The starting design was a 91-residue minibinder, modelled with two of its helices resting against strands and neighboring loops of bL21, a protein of the bacterial large ribosomal subunit.

Target sequence: MYAIIESGGMQFRVEPGLKLNVPRIQAEEGDPVKLDRVMLVADGEKVSVGNPLVEGASVDAQVVEHGRGSKITVYKRKKRKGYEKTIGHRQDYTRIEIKSINT

Starting binder: QYYYYEEDDKKFVDYIAKEVEKNGGSMTAKEIKRLAKKFYDKNKGFSEEKLKAIINLFDLASEDGNMKFTVQQVKTIFYAGITTAEQQANQ

Predicted starting complex, target first:
């Protein structure tokens, strides 16, 4: 069983027990977090597709830690021929552990 | 562990979404799978694993292939399949 969630404008495939980094969530280490933007739920036999969200679905997680990513997602944008600067973006993240998918 | 959509993945999803819009804003799973396979046939550099994951999701979402999906639902399924294939490849 897995779900597709949206957090911080990004989509993530999650399953119970998974630890993953998501864009910074305003919570303390050890705090429970409810992820309520569930786009899709797959239970091995059926897929429920949200429009845009799956009704009644949520994901319970726990904050493991906060950090700042050394993986800089660089959006290189050349607006006009004179734009020469690559803008590096430092991404703050929250590491969460997925506890359960509620449907 | 962040997953960023590649430019080719965005082109694929945008192409399918535009076709769904042209067809009145929704299409059946059968029709969408046909479009996805047609795109893949014309773009053999695209990942077969991503295509298979997308097709499988449509199969599980609509057993007879006749359920209709909106533009938003199609985007959700496509990105779900892409994410699934990428996470499995990285494990």
């Amino acid at each position: 069983m897995y779900a597709i969630i949206e957090s911080g404008g990004m989509q993530f495939r999650v399953e119970p027990g998974l630890k993953l980094n998501v864009p910074r969530i305003q919570a303390e280490e050890g705090d429970p977090v409810k992820l309520d933007r569930v786009m899709l739920v797959a239970d091995g036999e059926k897929v429920s597709v949200g429009n845009p969200l799956v009704e009644g679905a949520s994901v319970d997680a726990q904050v493991v830690e906060h950090g700042r990513g050394s993986k800089i997602t660089v959006y290189k944008r050349k607006k006009r021929k004179g734009y020469e600067k690559t803008i590096g973006h430092r991404q703050d993240y929250t590491r969460i552990e997925i506890k359960s998918i509620n449907t | 562990q962040y997953y960023y959509y590649e430019e080719d993945d965005k082109k694929f999803v945008d192409y399918i979404a535009k076709e769904v819009e042209k067809n009145g804003g929704s299409m059946t799973a059968k029709e969408i799978k046909r479009l996805a396979k047609k795109f893949y046939d014309k773009n053999k550099g695209f990942s077969e694993e991503k295509l298979k994951a997308i097709i499988n999701l449509f199969d599980l979402a609509s057993e007879d292939g006749n359920m209709k999906f909106t533009v938003q639902q199609v985007k959700t399924i496509f990105y779900a399949g892409i994410t699934t294939a990428e996470q499995q490849a990285n494990q």

From the binder's helix 3, L60 lay against target E45 and V47, and A61 against V47. Along helix 4, Q73 met target V49 and N51, T76 met M39 and L40, I77 met V49, and A80 met I4. Binder T83, T84 and Q87 gathered around target R13, with T84 hydrogen bonding to it, while the binder's Y2 touched target M10.

Every structure and binding change here was computed by a model assessing predicted interfaces, and none was measured. Mutations are always in the binder, and each round was compared with the baseline, the best design up to then.

## Round 1: L60I

L60I was expected to reduce affinity. Isoleucine kept leucine's contacts with target E45 and V47 and added K46, but the binder shifted, and its T83 and T84 lost their hold on target R13. That distant loss may have outweighed the new contacts.

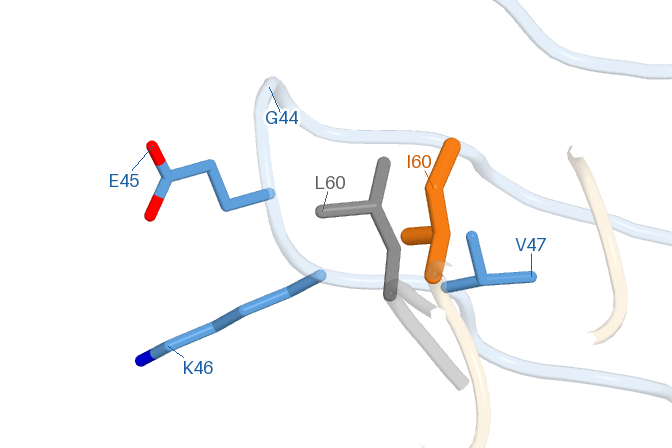
L60I beside target G44, E45, K46 and V47, with the old side chain gray, the new one orange and target residues blue. Each close-up shows one of several predicted models, with close polar atoms joined by dashes; a bond that most other predictions lack is treated as absent in the text.

## Round 2: I77L, A80G

Together, I77L and A80G were predicted to be damaging. These helix 4 positions had touched target V49 and I4, respectively, and the variant could not be placed with confidence. Glycine removes a nonpolar contact and tends to loosen helices, though either mutation could have been responsible.

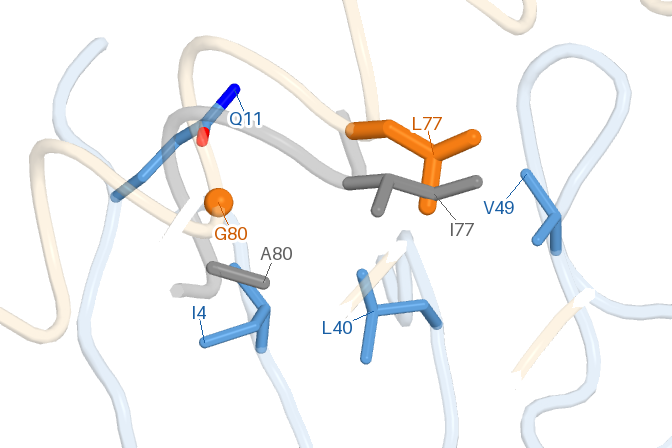
I77L and A80G with target I4, Q11, L40 and V49.

## Round 3: L57R, L60F, Q73N

The combination of L57R, L60F and Q73N was expected to reduce affinity sharply. Binder L57 had grazed target Y2 and V47, L60 had met E45 and V47, and Q73 had met V49 and N51. With no reliable pose, the added charge, larger ring and shorter amide all remained suspects.

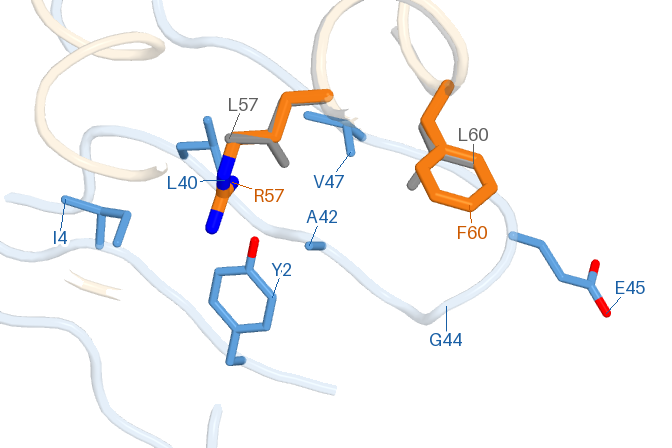
L60F and L57R, laid onto the earlier pose, near target Y2, L40, E45 and V47.

## Round 4: A61V

A61V was predicted to be damaging. Alanine had sat against target V47, and with valine the binder's placement became uncertain. A branched side chain may be too bulky there, and it also suits a helix less well.

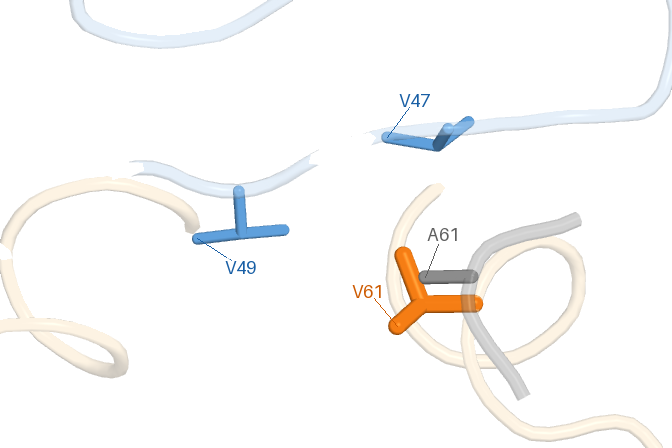
A61V next to target V47 and V49.

## Round 5: Y4G, T76W, I77W

Lower affinity was expected from Y4G, T76W and I77W. Binder Y4 had no consistent target contact, whereas T76 had touched target M39 and L40, and I77 had touched V49. Adjacent tryptophans could have crowded this surface, but no dependable pose emerged to support that idea.

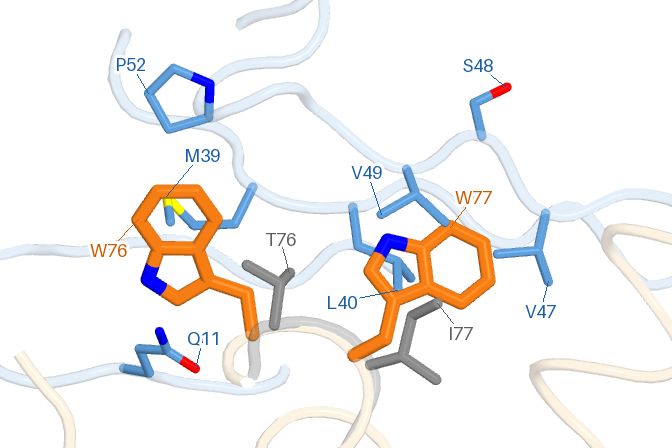
I77W and T76W, laid onto the earlier pose, near target M39, L40, V47 and V49.

## Round 6: Y5M, A80E

Y5M with A80E was predicted to be damaging. Binder position 5 lost its faint contact with target Q11, and in a different pose, position 80 left target I4 for M39 and P52. Glutamate may have been too long and polar for alanine's place.

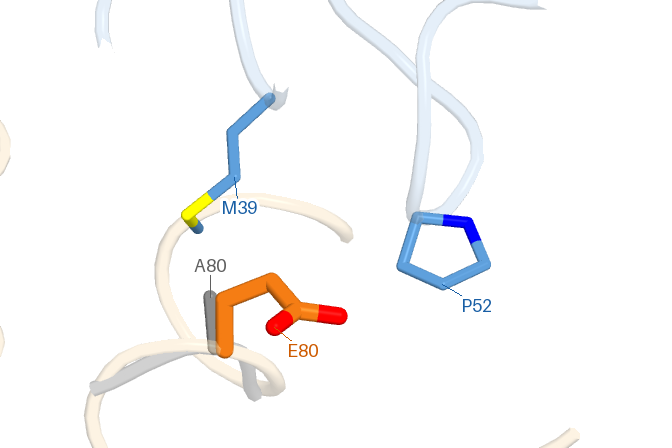
A80E by target M39 and P52, with the old binder laid onto the new pose.

## Round 7: L60M, A61Y, A80I

L60M, A61Y and A80I were jointly expected to reduce affinity. The binder docked differently, taking positions 60 and 61 away from target V47. Its M60 now met target I4 and Q11, Y61 met I4 and L40, and I80 moved from I4 to Q11, M39 and P52. Even with new backbone hydrogen bonds to target R13 and Y2, the larger side chains apparently fitted less well.

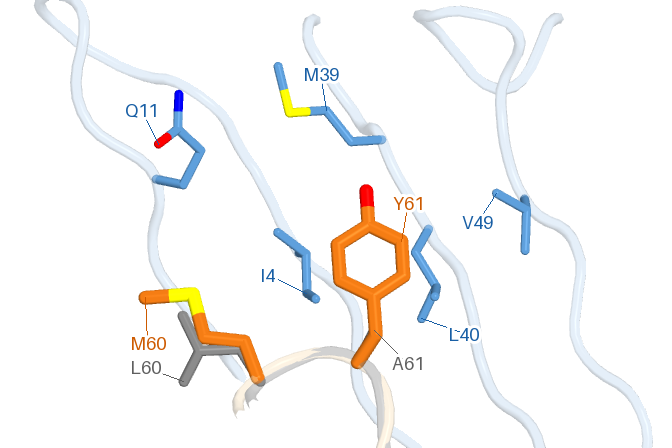
L60M and A61Y near target I4, Q11, M39 and L40, with the old binder laid onto the new pose.

## Round 8: K11R, Y79T

K11R plus Y79T was expected to enhance affinity greatly, and became the baseline. Binder position 11, in helix 1, made no steady target contact before or after. In helix 4, Y79 had also lacked one, but T79 nestled against target Q11 and M39. The pose shifted, adding a backbone hydrogen bond between binder Y4 and target Q11 while separating binder A61 from target V47. The smaller threonine may have allowed a closer fit, although neither mutation was tested alone.

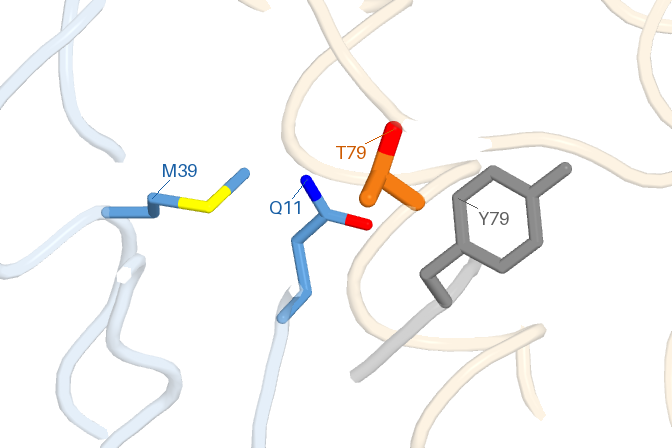
Y79T beside target Q11 and M39.

## Round 9: L60I

On the new baseline, L60I was predicted to be tolerated, with no clear change, and was not kept. Isoleucine again added target K46 to E45 and V47, but this time the contacts with target R13 survived. Its earlier cost thus seemed to depend on the surrounding design.

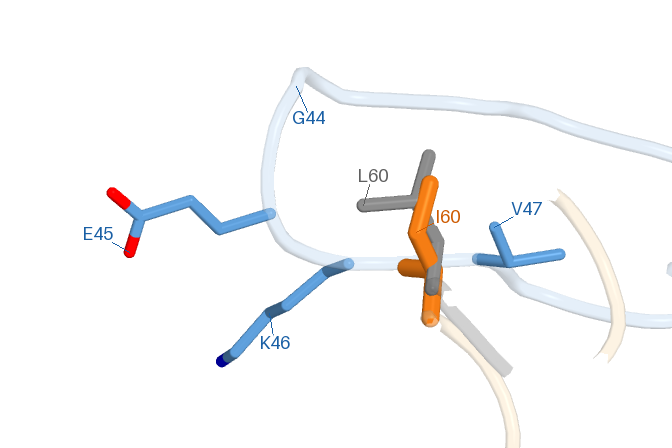
L60I with target G44, E45, K46 and V47.

## Round 10: L60K

L60K was predicted to be advantageous and was carried forward. Lysine still lay along target E45 and V47, while also forming a salt bridge with E45 and a hydrogen bond to the G44 backbone. Its hydrocarbon stem could plausibly stand in for leucine while its charged tip engaged the acidic loop. A shift in pose brought binder L57 and A61 onto target V47, and F69 onto V49, though binder Y4 and T70 lost hydrogen bonds.

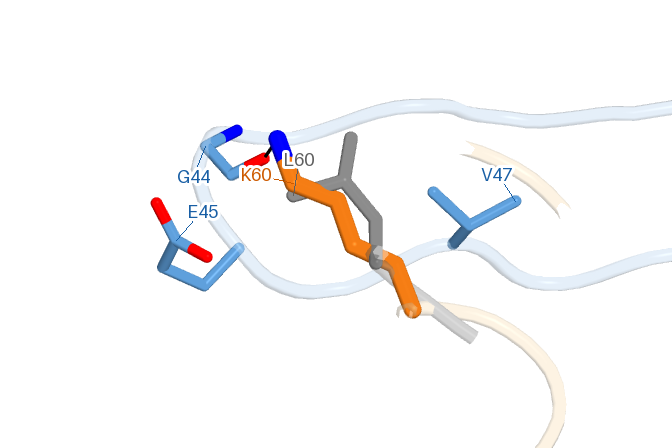
L60K alongside target G44, E45 and V47.

## Round 11: I16V, E31D, T83M

I16V, E31D and T83M were together expected to enhance affinity, and all joined the baseline. Binder positions 16 and 31 had no regular target contact in either form. Position 83 gave up a hydrogen bond to target R13 but now stretched across Q11, F12 and R13, while binder Q72 and T76 lost some contacts. Methionine's flexible reach is a plausible explanation, but its effect was not isolated.

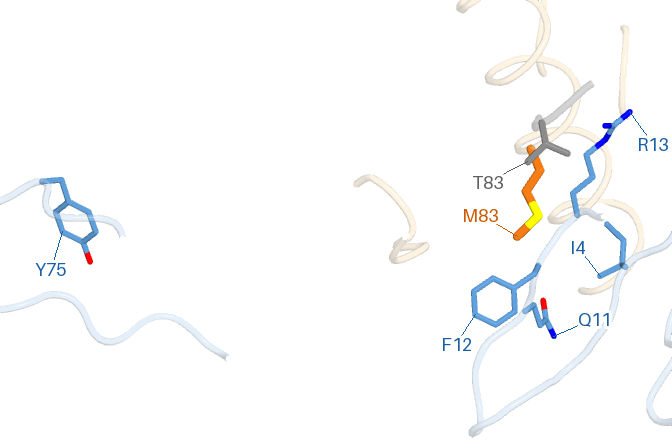
T83M near target I4, Q11, F12, R13 and Y75.

## Round 12: Y3H, L57M, M83Y

Y3H, L57M and M83Y were predicted to be severely damaging as a set. Binder position 3 still only brushed target Q11, and M57 added target L40 to V47. Binder Y83, however, retained only target R13, and T84 lost its hydrogen bond to that arginine. A rigid ring may have followed the strand less well than methionine.

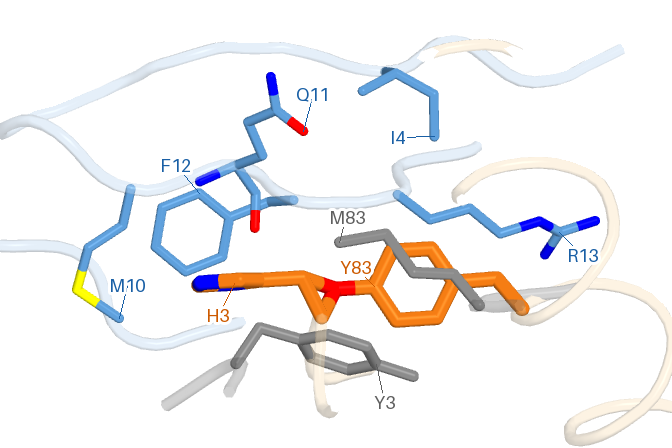
M83Y and Y3H with target I4, M10, Q11, F12 and R13.

## Round 13: S26T

S26T was expected to leave affinity about the same and was not adopted. Neither side chain at this position in the binder's first strand engaged the target consistently.

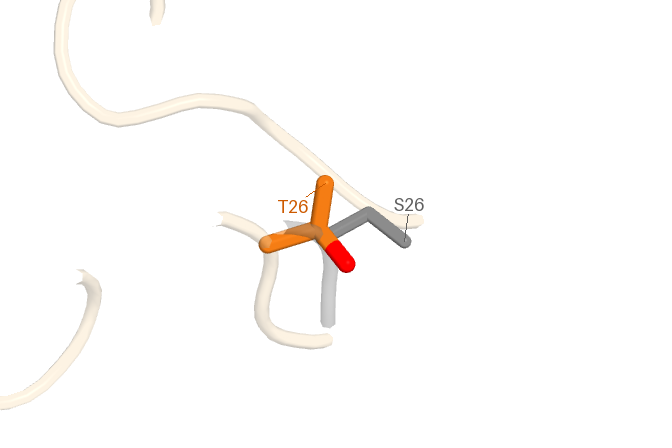
S26T, with no target residue close enough to be drawn.

## Round 14: Y2R, Q73P, A80D

A large drop in affinity was expected for Y2R, Q73P and A80D. Binder R2 sat more firmly against target M10, and D80 gained a hydrogen bond to target Y2 and a salt bridge with R13. Binder P73, though, lost glutamine's hydrogen bonds to the backbone of target V49 and G50. That loss, proline's strain on a helix, or a charge beside target I4 and L40 could each have outweighed the gains.

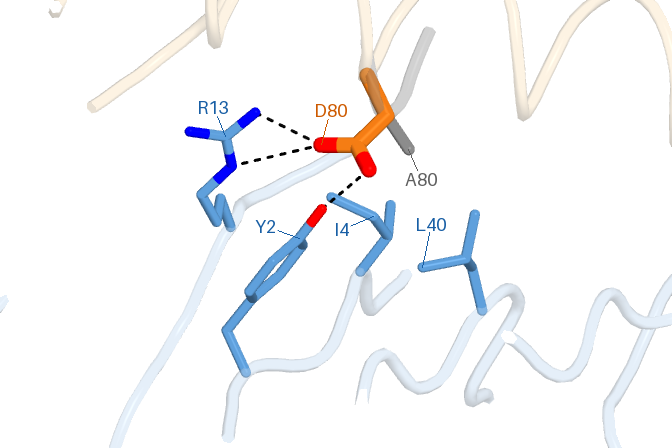
A80D among target Y2, I4, R13 and L40.

## Round 15: T84Q

T84Q was predicted to be damaging. Threonine had hydrogen bonded to both target Y2 and R13, while glutamine kept only Y2, and binder M83 slipped off target F12. The shorter side chain probably held its polar group where both partners could reach it.

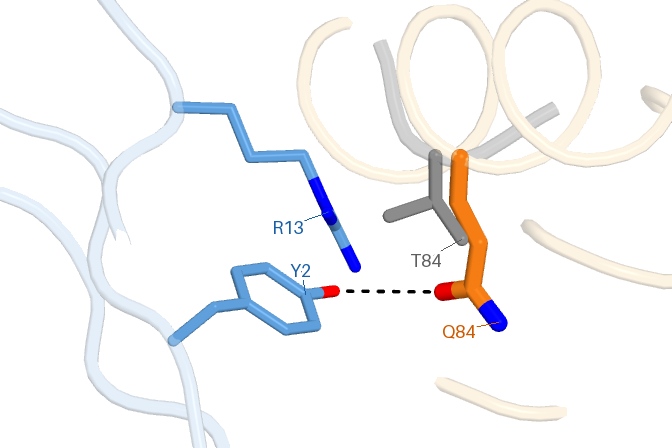
T84Q with target Y2 and R13.

## Round 16: Q73L

On its own, Q73L was expected to reduce affinity substantially. Leucine still touched target V49 and N51 but could not hydrogen bond to the backbone of V49 and G50. With no other contact changes, those bonds were the likely source of glutamine's value.

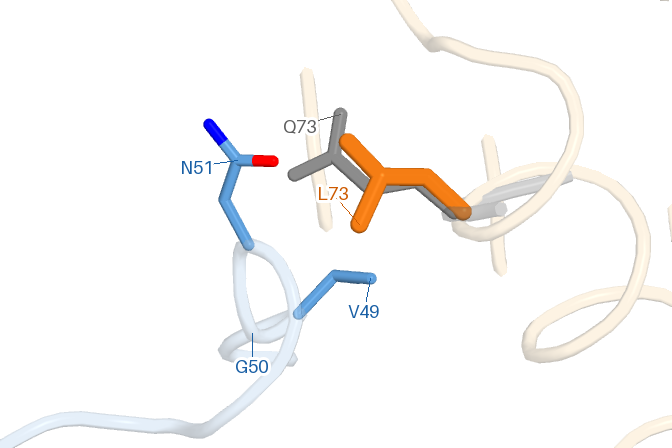
Q73L beside target V49, G50 and N51.

## Round 17: Q1L

Q1L was predicted to be neutral, so the baseline stood. The binder's first residue went from no stable contact to skimming target E6, M10 and Q11, presumably too lightly to matter.

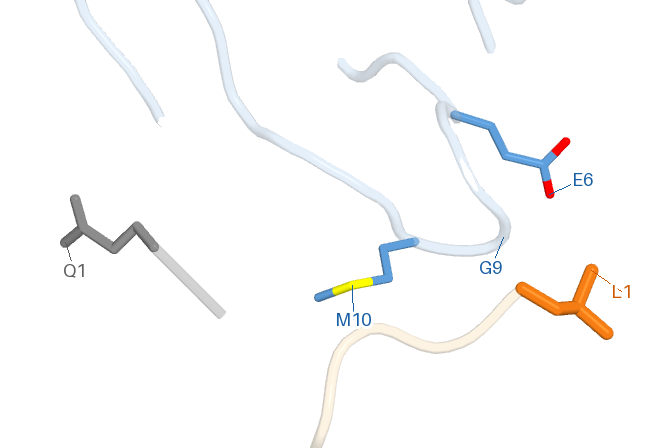
Q1L near target E6, G9 and M10, with the old binder laid onto the new pose.

## Round 18: Y2Q, K37I

Y2Q and K37I were predicted to be tolerated without a clear gain, and were left out. Binder position 2 exchanged a faint contact with target M10 for similarly faint ones with G9 and M10. Position 37, in helix 2, stayed out of the interface.

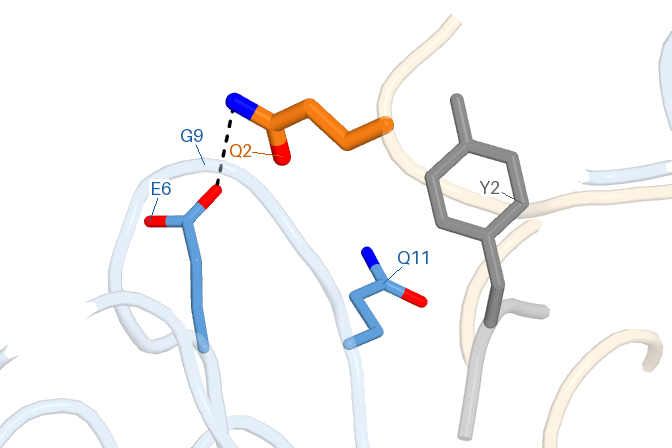
Y2Q near target E6, G9 and Q11, with the old binder laid onto the new pose.

## Round 19: R11K, K60L, M83T

The reversions R11K, K60L and M83T were expected to reduce affinity. Binder position 11 remained uninvolved, and T83 kept methionine's partners while adding target I4. Binder L60 lost the hydrogen bond to target G44, and as the pose shifted, L57 and A61 left target V47 and F69 left V49. This agreed with round 10 on lysine's benefit, but could not separate the three mutations.

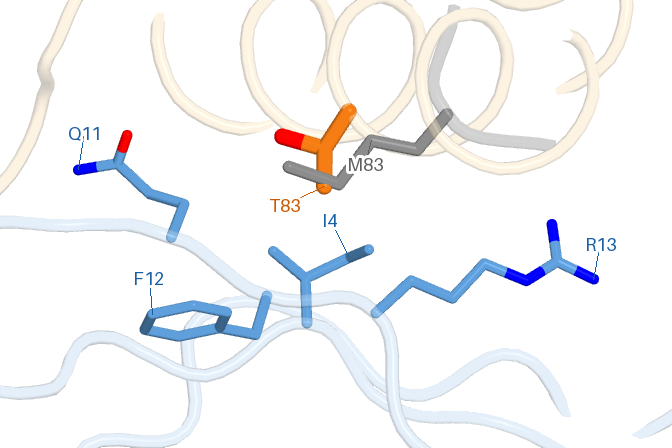
M83T with target I4, Q11, F12 and R13.

## The final design and what the target favors

The best design came from round 11 and carried K11R, I16V, E31D, L60K, Y79T and T83M. It had a confidently modelled interface and was expected to have much higher affinity than the start.

Final binder: QYYYYEEDDKRFVDYVAKEVEKNGGSMTAKDIKRLAKKFYDKNKGFSEEKLKAIINLFDKASEDGNMKFTVQQVKTIFTAGIMTAEQQANQ

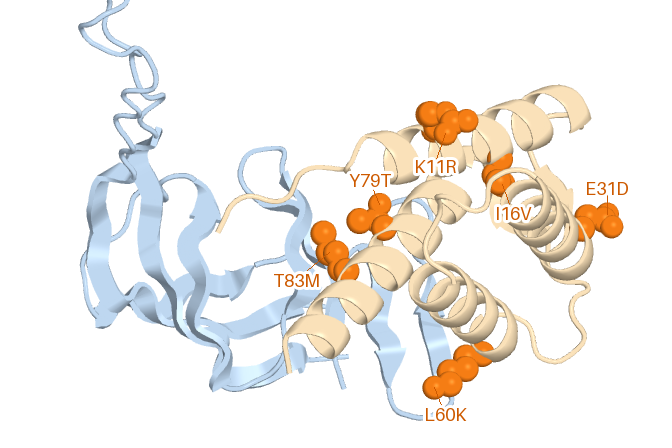
The final complex, with the target pale blue, the binder pale orange and side chains that differ from the start as orange spheres.

The predictions favored a nonpolar core edged with well-placed polar groups. In the core, binder L57 and A61 covered target V47, F69 and I77 covered V49, and T76 and A80 covered I4, M39 and L40 between them. Alanine was preferred to valine at 61, and every variant replacing A80 fared worse, though always with other mutations present.

At the edges, single mutations gave the clearest evidence. The model favored lysine at binder position 60 for the target's G44 and E45 loop, glutamine at 73 for the backbone of V49 and G50, and threonine at 84 for Y2 and R13. Binder Q87 also hydrogen bonded to target R13 and E15. Threonine at 79 and flexible methionine at 83, both near target Q11, were favored only as parts of combinations.

The predictions argued against adding bulk at binder positions 61, 76, 77 and 80, placing an acid at 80 or a ring at 83, and above all giving up the hydrogen bonds at 73.